Side-chain requirements of a nanobody designed against a Cytophagales acyl carrier protein

The target is an acyl carrier protein from Cytophagales, of a family that carries growing acyl chains between biosynthetic enzymes.

Target sequence: MTASQINNRLQGILTNIGISLTALTDQANFARDLGLDSLDVTDLLIQVEASFGIRIPDEDWGKLQTVGQVKDYIANETIFDSGQSA

Starting nanobody (VHH) sequence: QVQLQESGGGLVQPGGSLRLSCAASGFTSDDSVMSWVRQAPGEGREWVSSIDDEDGSTFYAKSVKGRFTIARDNVKNTLYLLMDSLKSDDTAVYYCAKFIFIGPGVTLSWGQGTQVTVSS

Predicted structure:
């Protein structure tokens, strides 16, 4: 899965929650900058798991606080899963 | 708008099998993902399996890989989860979800859930 595909799907999930496109920078923090509470972040990460077909262990959820961190996690997990042919 | 209805849950013994169905109605798109997510009593929701409608790729959580099979019938617009070698840990309400990606947005729909109980 390409970085562009990851960006587009994640952007779709975040804008559907009500976050403006201009607020979606890699440094944007879900709680501090985007106003998401813990239930919002939990719901977001479940949607990421389900829509990208990846598993985010509970121990990693606390490490995923910004848009950029989630993008990097998805890229690493999808590259790792698809790298078996490479 | 998309409507999802799960069926096929029930009581089964350990080692048994079930097939869950999720009948979808309404708008469809090639840029969509359908998923199964489960919730055990007193626990949070846990992703189980997904199928990407664009290329047919399937994905499984490690806890179910090799035991569960996700499949989609595009003609009937129905998602299936074939569950084999069931364990007590698989006891949960199973939810069907559909993500439809359109431009910068997504439409997310959830079903009401179907109960799966694995008990002797």

Numbering is sequential along each chain and follows no antibody scheme. The target site comprises mainly the helical stretches Gln5 to Asn16 and Thr42 to Ser51, with the loop from Gly53 to Arg55. All structures and outcomes here are computed rather than measured, and real binding may differ. Each candidate is compared with the reference, the best design so far, which is initially the starting nanobody. All edits are in the binder.

1. The pair p.Phe101Leu/p.Val106Gln is likely to be strongly detrimental to binding relative to the reference. In the reference CDR3, Phe101 rests against target Arg9 and Ser51, and Val106 against target Gly12 and Asn16. The candidate cannot be placed reliably. Losing the aromatic ring or introducing a polar amide could each disturb this packing.

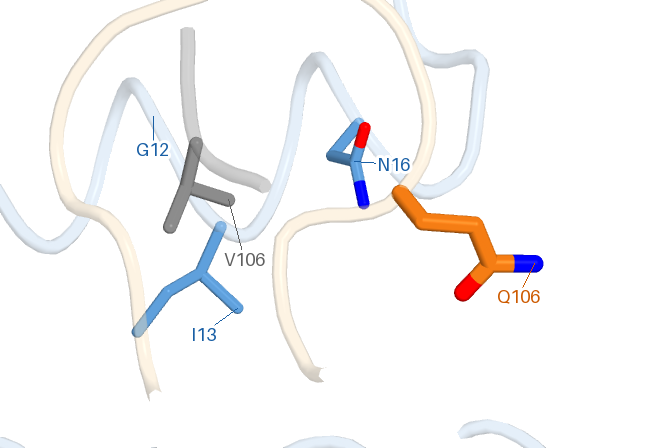
The edit p.Val106Gln is laid onto the reference pose near target Gly12, Ile13 and Asn16, with the old side chain gray, the new one orange and target residues blue. In every panel, a dashed line is a polar contact in that particular model; some don't hold up in repeat predictions, and the text doesn't count them.

2. For p.Ser50Arg/p.Asp52Phe, predicted affinity is far lower than that of the reference. In CDR2, Ser50 hydrogen-bonds to the backbone of target Ala50, and Asp52 forms a salt bridge with target Arg9. No dependable complex emerges after the edits. Phenylalanine cannot supply the charge pairing, and arginine may be too long for the serine's place.

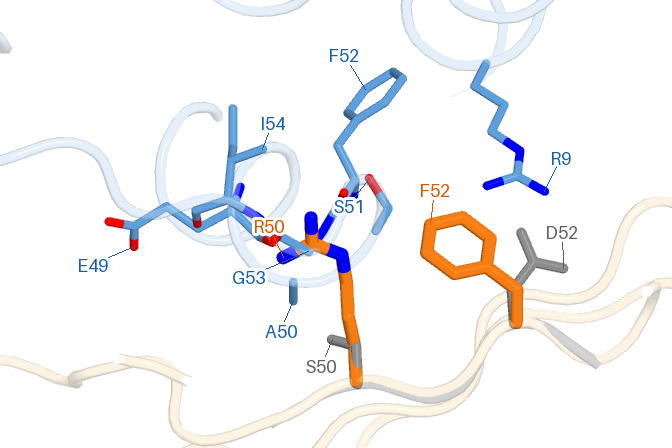
The edits p.Ser50Arg/p.Asp52Phe are overlaid on the reference pose beside target Arg9 and Ala50.

3. The binder with p.Ser50His/p.Val106Asn should bind much less avidly than the reference. Its position on the target is uncertain. Histidine may crowd the backbone of target Ala50, while asparagine may suit the surface at target Gly12 and Asn16 less well than nonpolar valine.

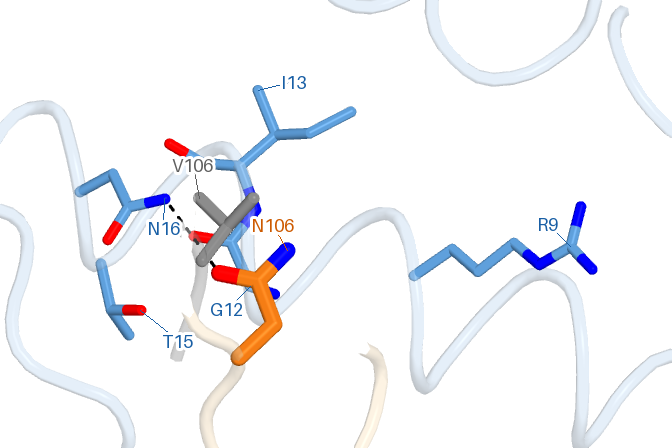
The edit p.Val106Asn is shown with target Gly12, Ile13 and Asn16.

4. The pair p.Phe99Gln/p.Leu108Val is likely to be detrimental to binding. In the reference CDR3, Phe99 covers target Gln47, Ala50 and Ser51, and Leu108 also meets target Gln47. Both edits reduce the hydrophobic surface offered to this helix, a plausible cause, although the new contacts cannot be assigned.

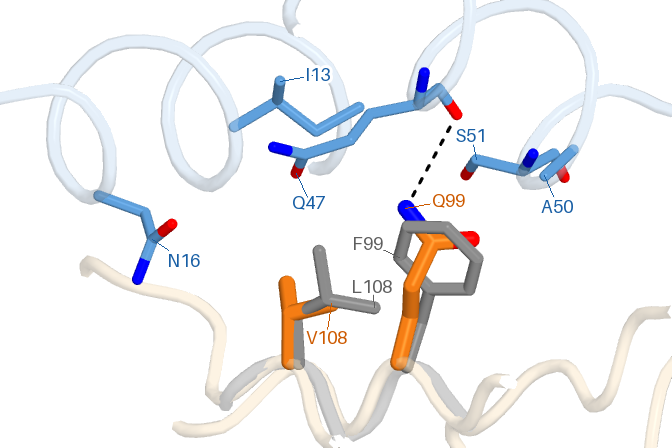
The edits p.Phe99Gln/p.Leu108Val appear with target Gln47, Ala50 and Ser51.

5. For p.Asp31Tyr/p.Phe99Trp, computed affinity falls far below that of the reference. Tyrosine removes the charge with which Asp31, in CDR1, pairs with target Arg9, and tryptophan may overfill the space beside target Ala50. Neither explanation is isolated, and the candidate's geometry is unresolved.

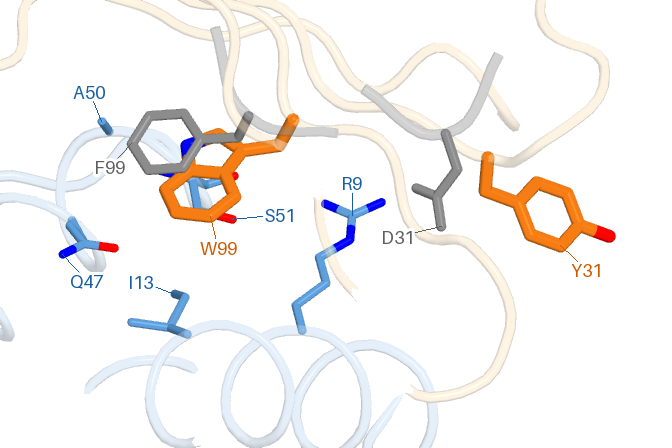
The edits p.Asp31Tyr/p.Phe99Trp are drawn with target Arg9, Gln47, Ala50 and Ser51.

6. With p.Ser35Trp/p.Phe101Thr, the binder should hold the target far less tightly than the reference does. Binder Ser35 sits against target Ala50 and hydrogen-bonds to its backbone, probably leaving little room for an indole. Threonine meanwhile removes the ring facing target Arg9 and Ser51. No trustworthy arrangement is obtained.

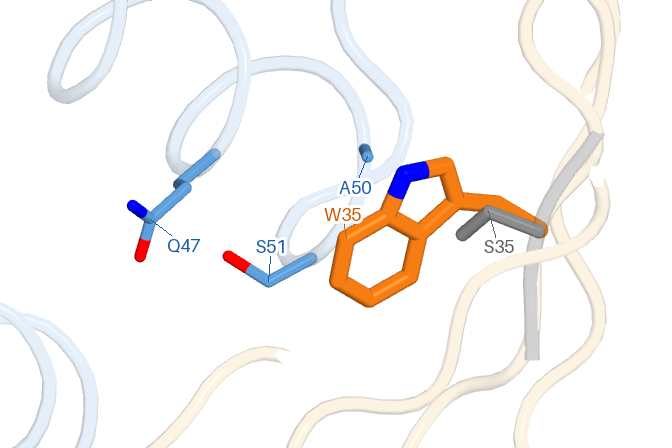
The edit p.Ser35Trp is superposed on the reference pose near target Gln47, Ala50 and Ser51.

7. The pair p.Val33His/p.Pro104Leu is likely to harm binding severely. Binder Val33 lies against target Ser51, whereas binder Pro104 only grazes target Gln11, Gly12, Thr15 and Leu21. The larger, more polar histidine may fit poorly, but the candidate's placement is unclear and leucine could also contribute.

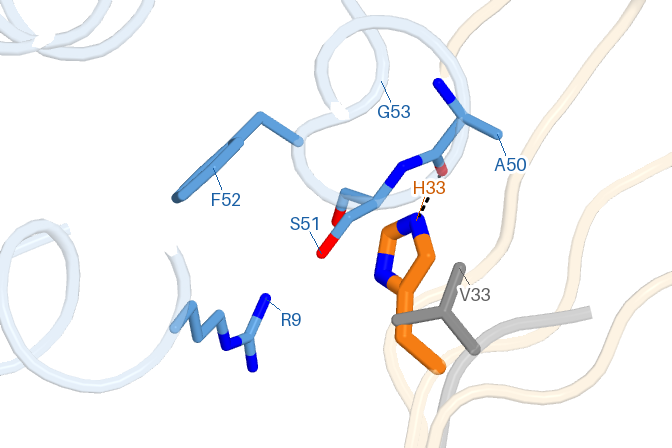
The edit p.Val33His is shown with target Arg9, Ala50 and Ser51.

8. For p.Ser35Gln/p.Glu54Phe, expected affinity is much lower than that of the reference. Glutamine can donate hydrogen bonds but may be too long to reproduce the serine's bond to target Ala50. Binder Glu54 has only marginal contact with target Arg9, though a bulky ring there need not be harmless. The new interface is poorly defined.

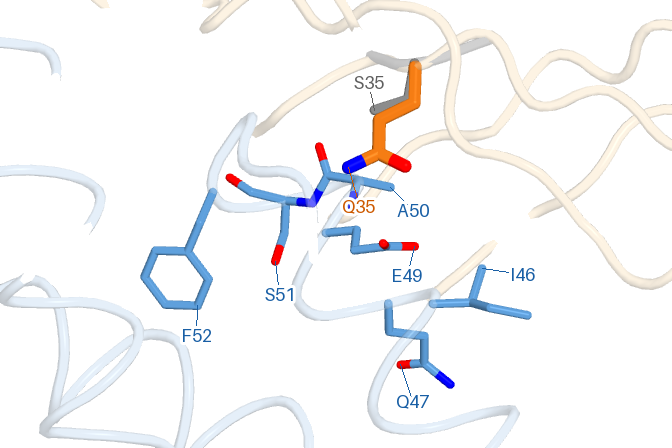
The edit p.Ser35Gln is laid onto the reference pose beside target Ile46, Gln47 and Ala50.

9. The pair p.Asp31Glu/p.Phe59Asn is likely to be about neutral for binding. Binder Glu31 keeps the salt bridge with target Arg9. In CDR2, Asn59 still lies against target Gly53 and adds a hydrogen bond to its backbone, perhaps offsetting the lost ring. The starting design remains the reference.

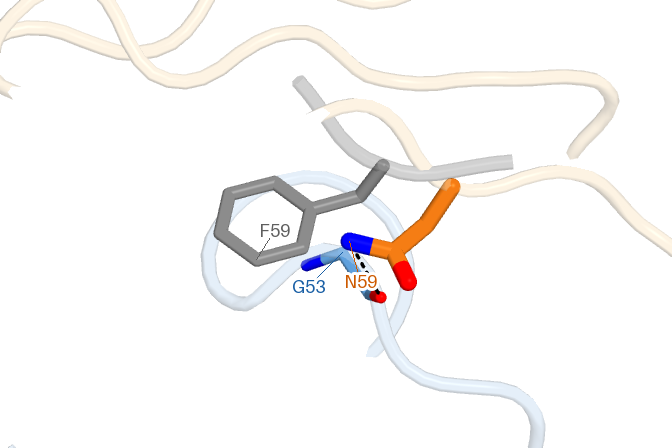
The edit p.Phe59Asn appears beside target Gly53.

10. For p.Glu54Ser/p.Gly105Tyr, predicted affinity is higher than that of the reference. Binder Ser54 brushes target Gln5 as well as Arg9, and binder Tyr105 adds target Leu21 to the glycine's glancing contacts with target Gly12 and Thr15. Such light contacts do not readily explain the gain. Both edits are carried forward.

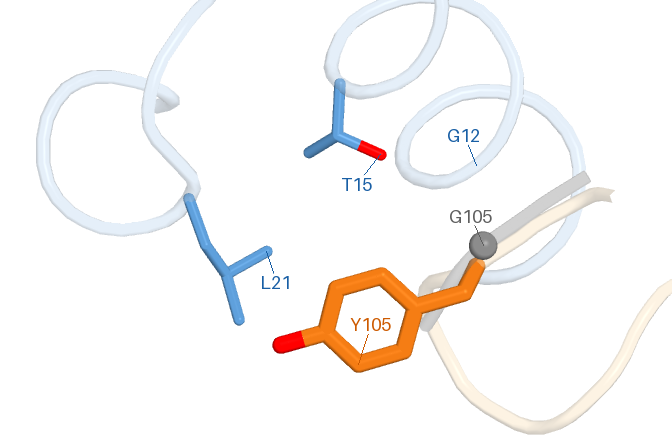
The edit p.Gly105Tyr is drawn with target Gly12, Thr15 and Leu21.

11. The binder with p.Pro104Gly/p.Leu108Ile should bind more avidly than the reference. In that reference, the Pro104 backbone hydrogen-bonds to target Thr15 and the target Gly12 backbone, and the residue meets target Leu21. Gly104 keeps only the Gly12 bond and gains a backbone bond to target Gln11, while binder Ile108 merely skims target Asn16 and Gln47. Glycine's flexibility may let the loop settle better, though its effect is not isolated. Both edits enter the reference.

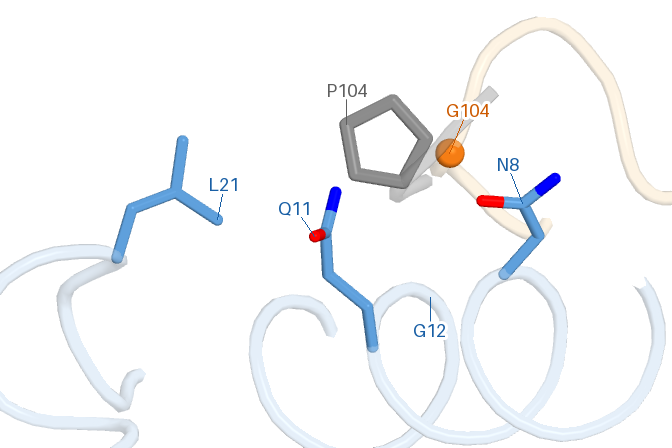
The edit p.Pro104Gly is shown with target Asn8, Gln11, Gly12 and Leu21.

12. The pair p.Asp31Asn/p.Ile108Asn is likely to be highly detrimental to binding. Binder Asn31 reduces the salt bridge with target Arg9 to a hydrogen bond, and binder Asn108 stays loosely beside target Asn16 and Gln47. Binder Phe101 also loses its packing against target Ser51. The missing charge may matter, as may lost hydrophobic support for CDR3.

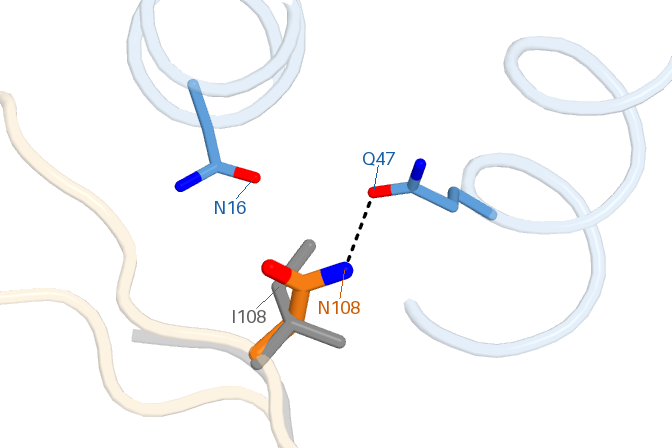
The edit p.Ile108Asn appears with target Asn16 and Gln47.

13. For p.Asp31Lys/p.Ser50Asn, modelled affinity is far lower than that of the reference. Binder Lys31 makes no persistent target contact, whereas binder Asn50 preserves the bond to the target Ala50 backbone. Charge reversal beside target Arg9 is a plausible cause, although a cost from the larger asparagine cannot be excluded.

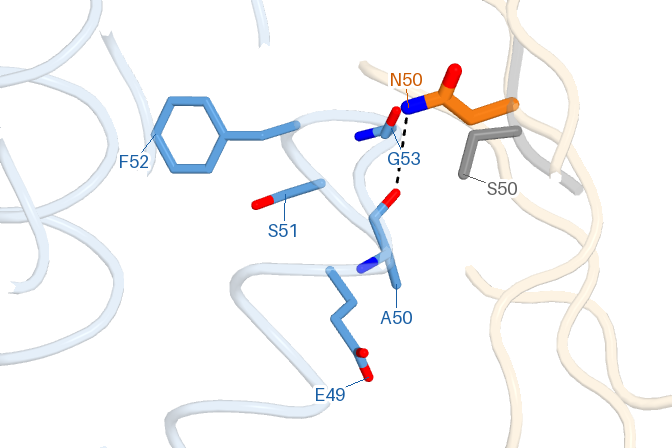
The edit p.Ser50Asn is drawn with target Glu49 through Gly53.

14. With p.Phe99Lys/p.Phe101Thr, the binder should bind much more weakly than the reference. The edits remove the rings covering target Gln47, Ala50 and Ser51 on one side and target Arg9, Ile13 and Ser51 on the other. The candidate finds no convincing placement, suggesting that this charged and polar pair replaces aromatic packing poorly.

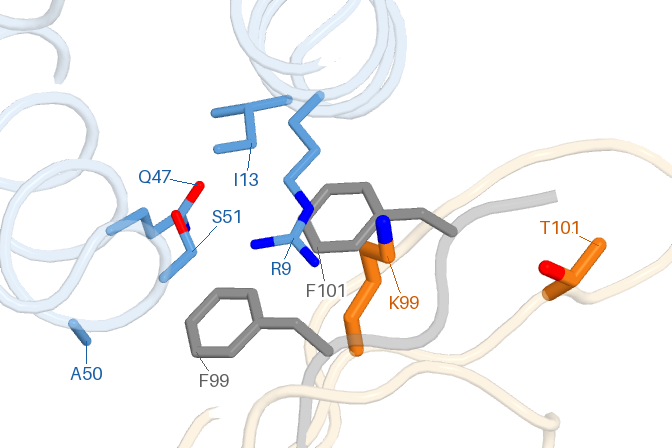
The edits p.Phe99Lys/p.Phe101Thr are overlaid on the reference pose near target Arg9, Ile13, Gln47 and Ser51.

15. The pair p.Val106Leu/p.Ile108Leu is likely to benefit binding. Binder Leu106 retains the packing against target Gly12, Ile13 and Asn16, without the valine's backbone bond to Asn16. The restored Leu108 again rests on target Gln47, while binder Ser35 stops packing against target Ala50. A better fit of the leucines may outweigh these losses, and both edits are kept.

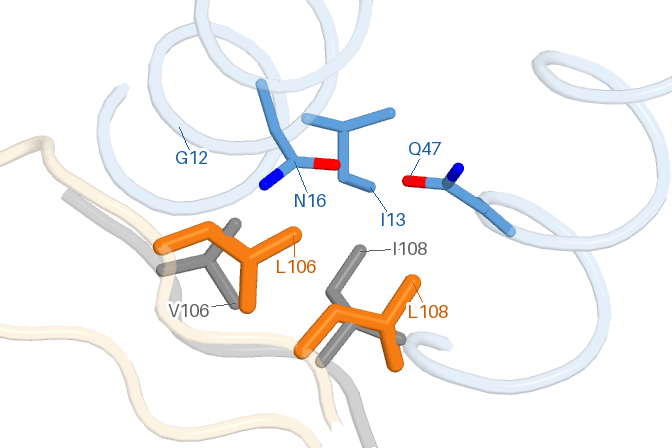
The edits p.Val106Leu/p.Ile108Leu are shown with target Gly12, Ile13, Asn16 and Gln47.

16. For p.Phe99Tyr/p.Phe101Ile, predicted affinity is far below that of the reference. Although the substitutions keep aromatic and hydrophobic character respectively, no reliable complex results. The packing around target Ser51 may therefore depend on shape, leaving little tolerance for an added hydroxyl or a branched side chain.

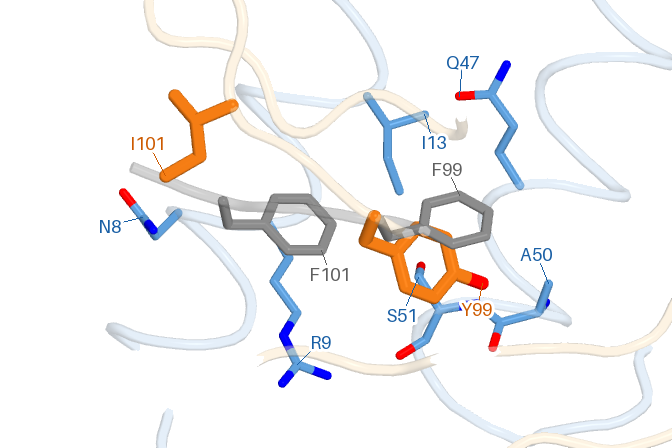
The edits p.Phe99Tyr/p.Phe101Ile are superposed on the reference pose near target Arg9, Ile13, Ala50 and Ser51.

17. The binder with p.Ser54Ala/p.Phe101Tyr should bind far less avidly than the reference. Binder Ala54 loses the serine's faint contacts with target Gln5 and Arg9. Binder Tyr101 stays against target Arg9 but trades packing with target Ile13 and Ser51 for a hydrogen bond to Ser51. The backbone bond between binder Gly104 and target Gly12 also disappears, so the hydroxyl may displace CDR3.

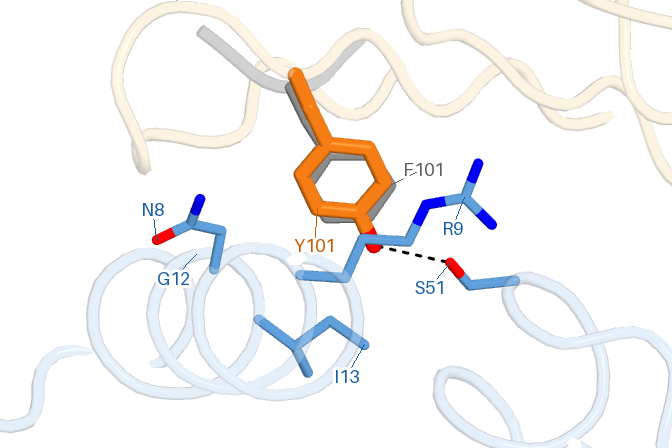
The edit p.Phe101Tyr appears with target Arg9, Gly12, Ile13 and Ser51.

The best design overall is candidate 15, which is predicted to bind far better than the start and has a confidently modelled interface. Its net edits are p.Glu54Ser/p.Pro104Gly/p.Gly105Tyr/p.Val106Leu.

Final sequence: QVQLQESGGGLVQPGGSLRLSCAASGFTSDDSVMSWVRQAPGEGREWVSSIDDSDGSTFYAKSVKGRFTIARDNVKNTLYLLMDSLKSDDTAVYYCAKFIFIGGYLTLSWGQGTQVTVSS

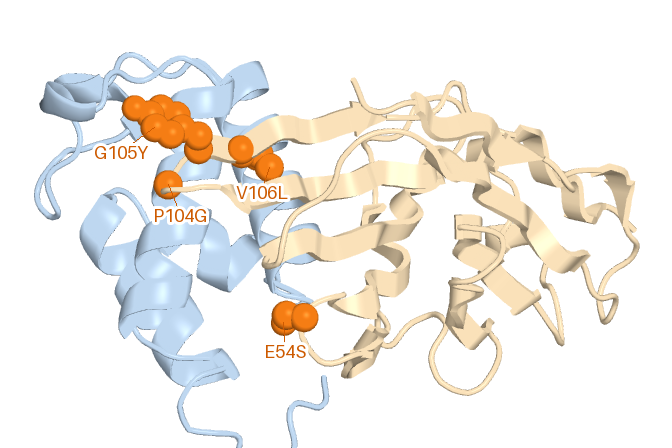
The final complex shows the target in pale blue and the binder in pale orange, with side chains that differ from the start as orange spheres.

The predictions favor a binder with phenylalanines at 99 and 101 spanning the helices, and carboxylates at 31 and 52 facing target Arg9, with glutamate apparently acceptable at 31. Compact binder residues suit the surface at target Ala50 and Ser51: Val33 for packing, and Ser35 and Ser50 for hydrogen bonds to the backbone. Either phenylalanine or asparagine at binder position 59 can meet target Gly53. The unedited framework also contributes, with Trp47 against target Glu49, Ala50 and the adjoining loop, Arg45 paired with target Asp43, and Val37 against target Ile46.

The favored CDR3 places Gly104 and Leu106 beside target Gly12, and Leu108 against target Gln47, while binder Ser54 and Tyr105 remain peripheral. The predictions disfavor removing negative charge from binder positions 31 and 52, enlarging 33, 35 or 50, placing polar amides at 106 or 108, and replacing Phe99 or Phe101, even with tyrosine. Because every candidate combines two edits, these preferences for individual positions remain inferences.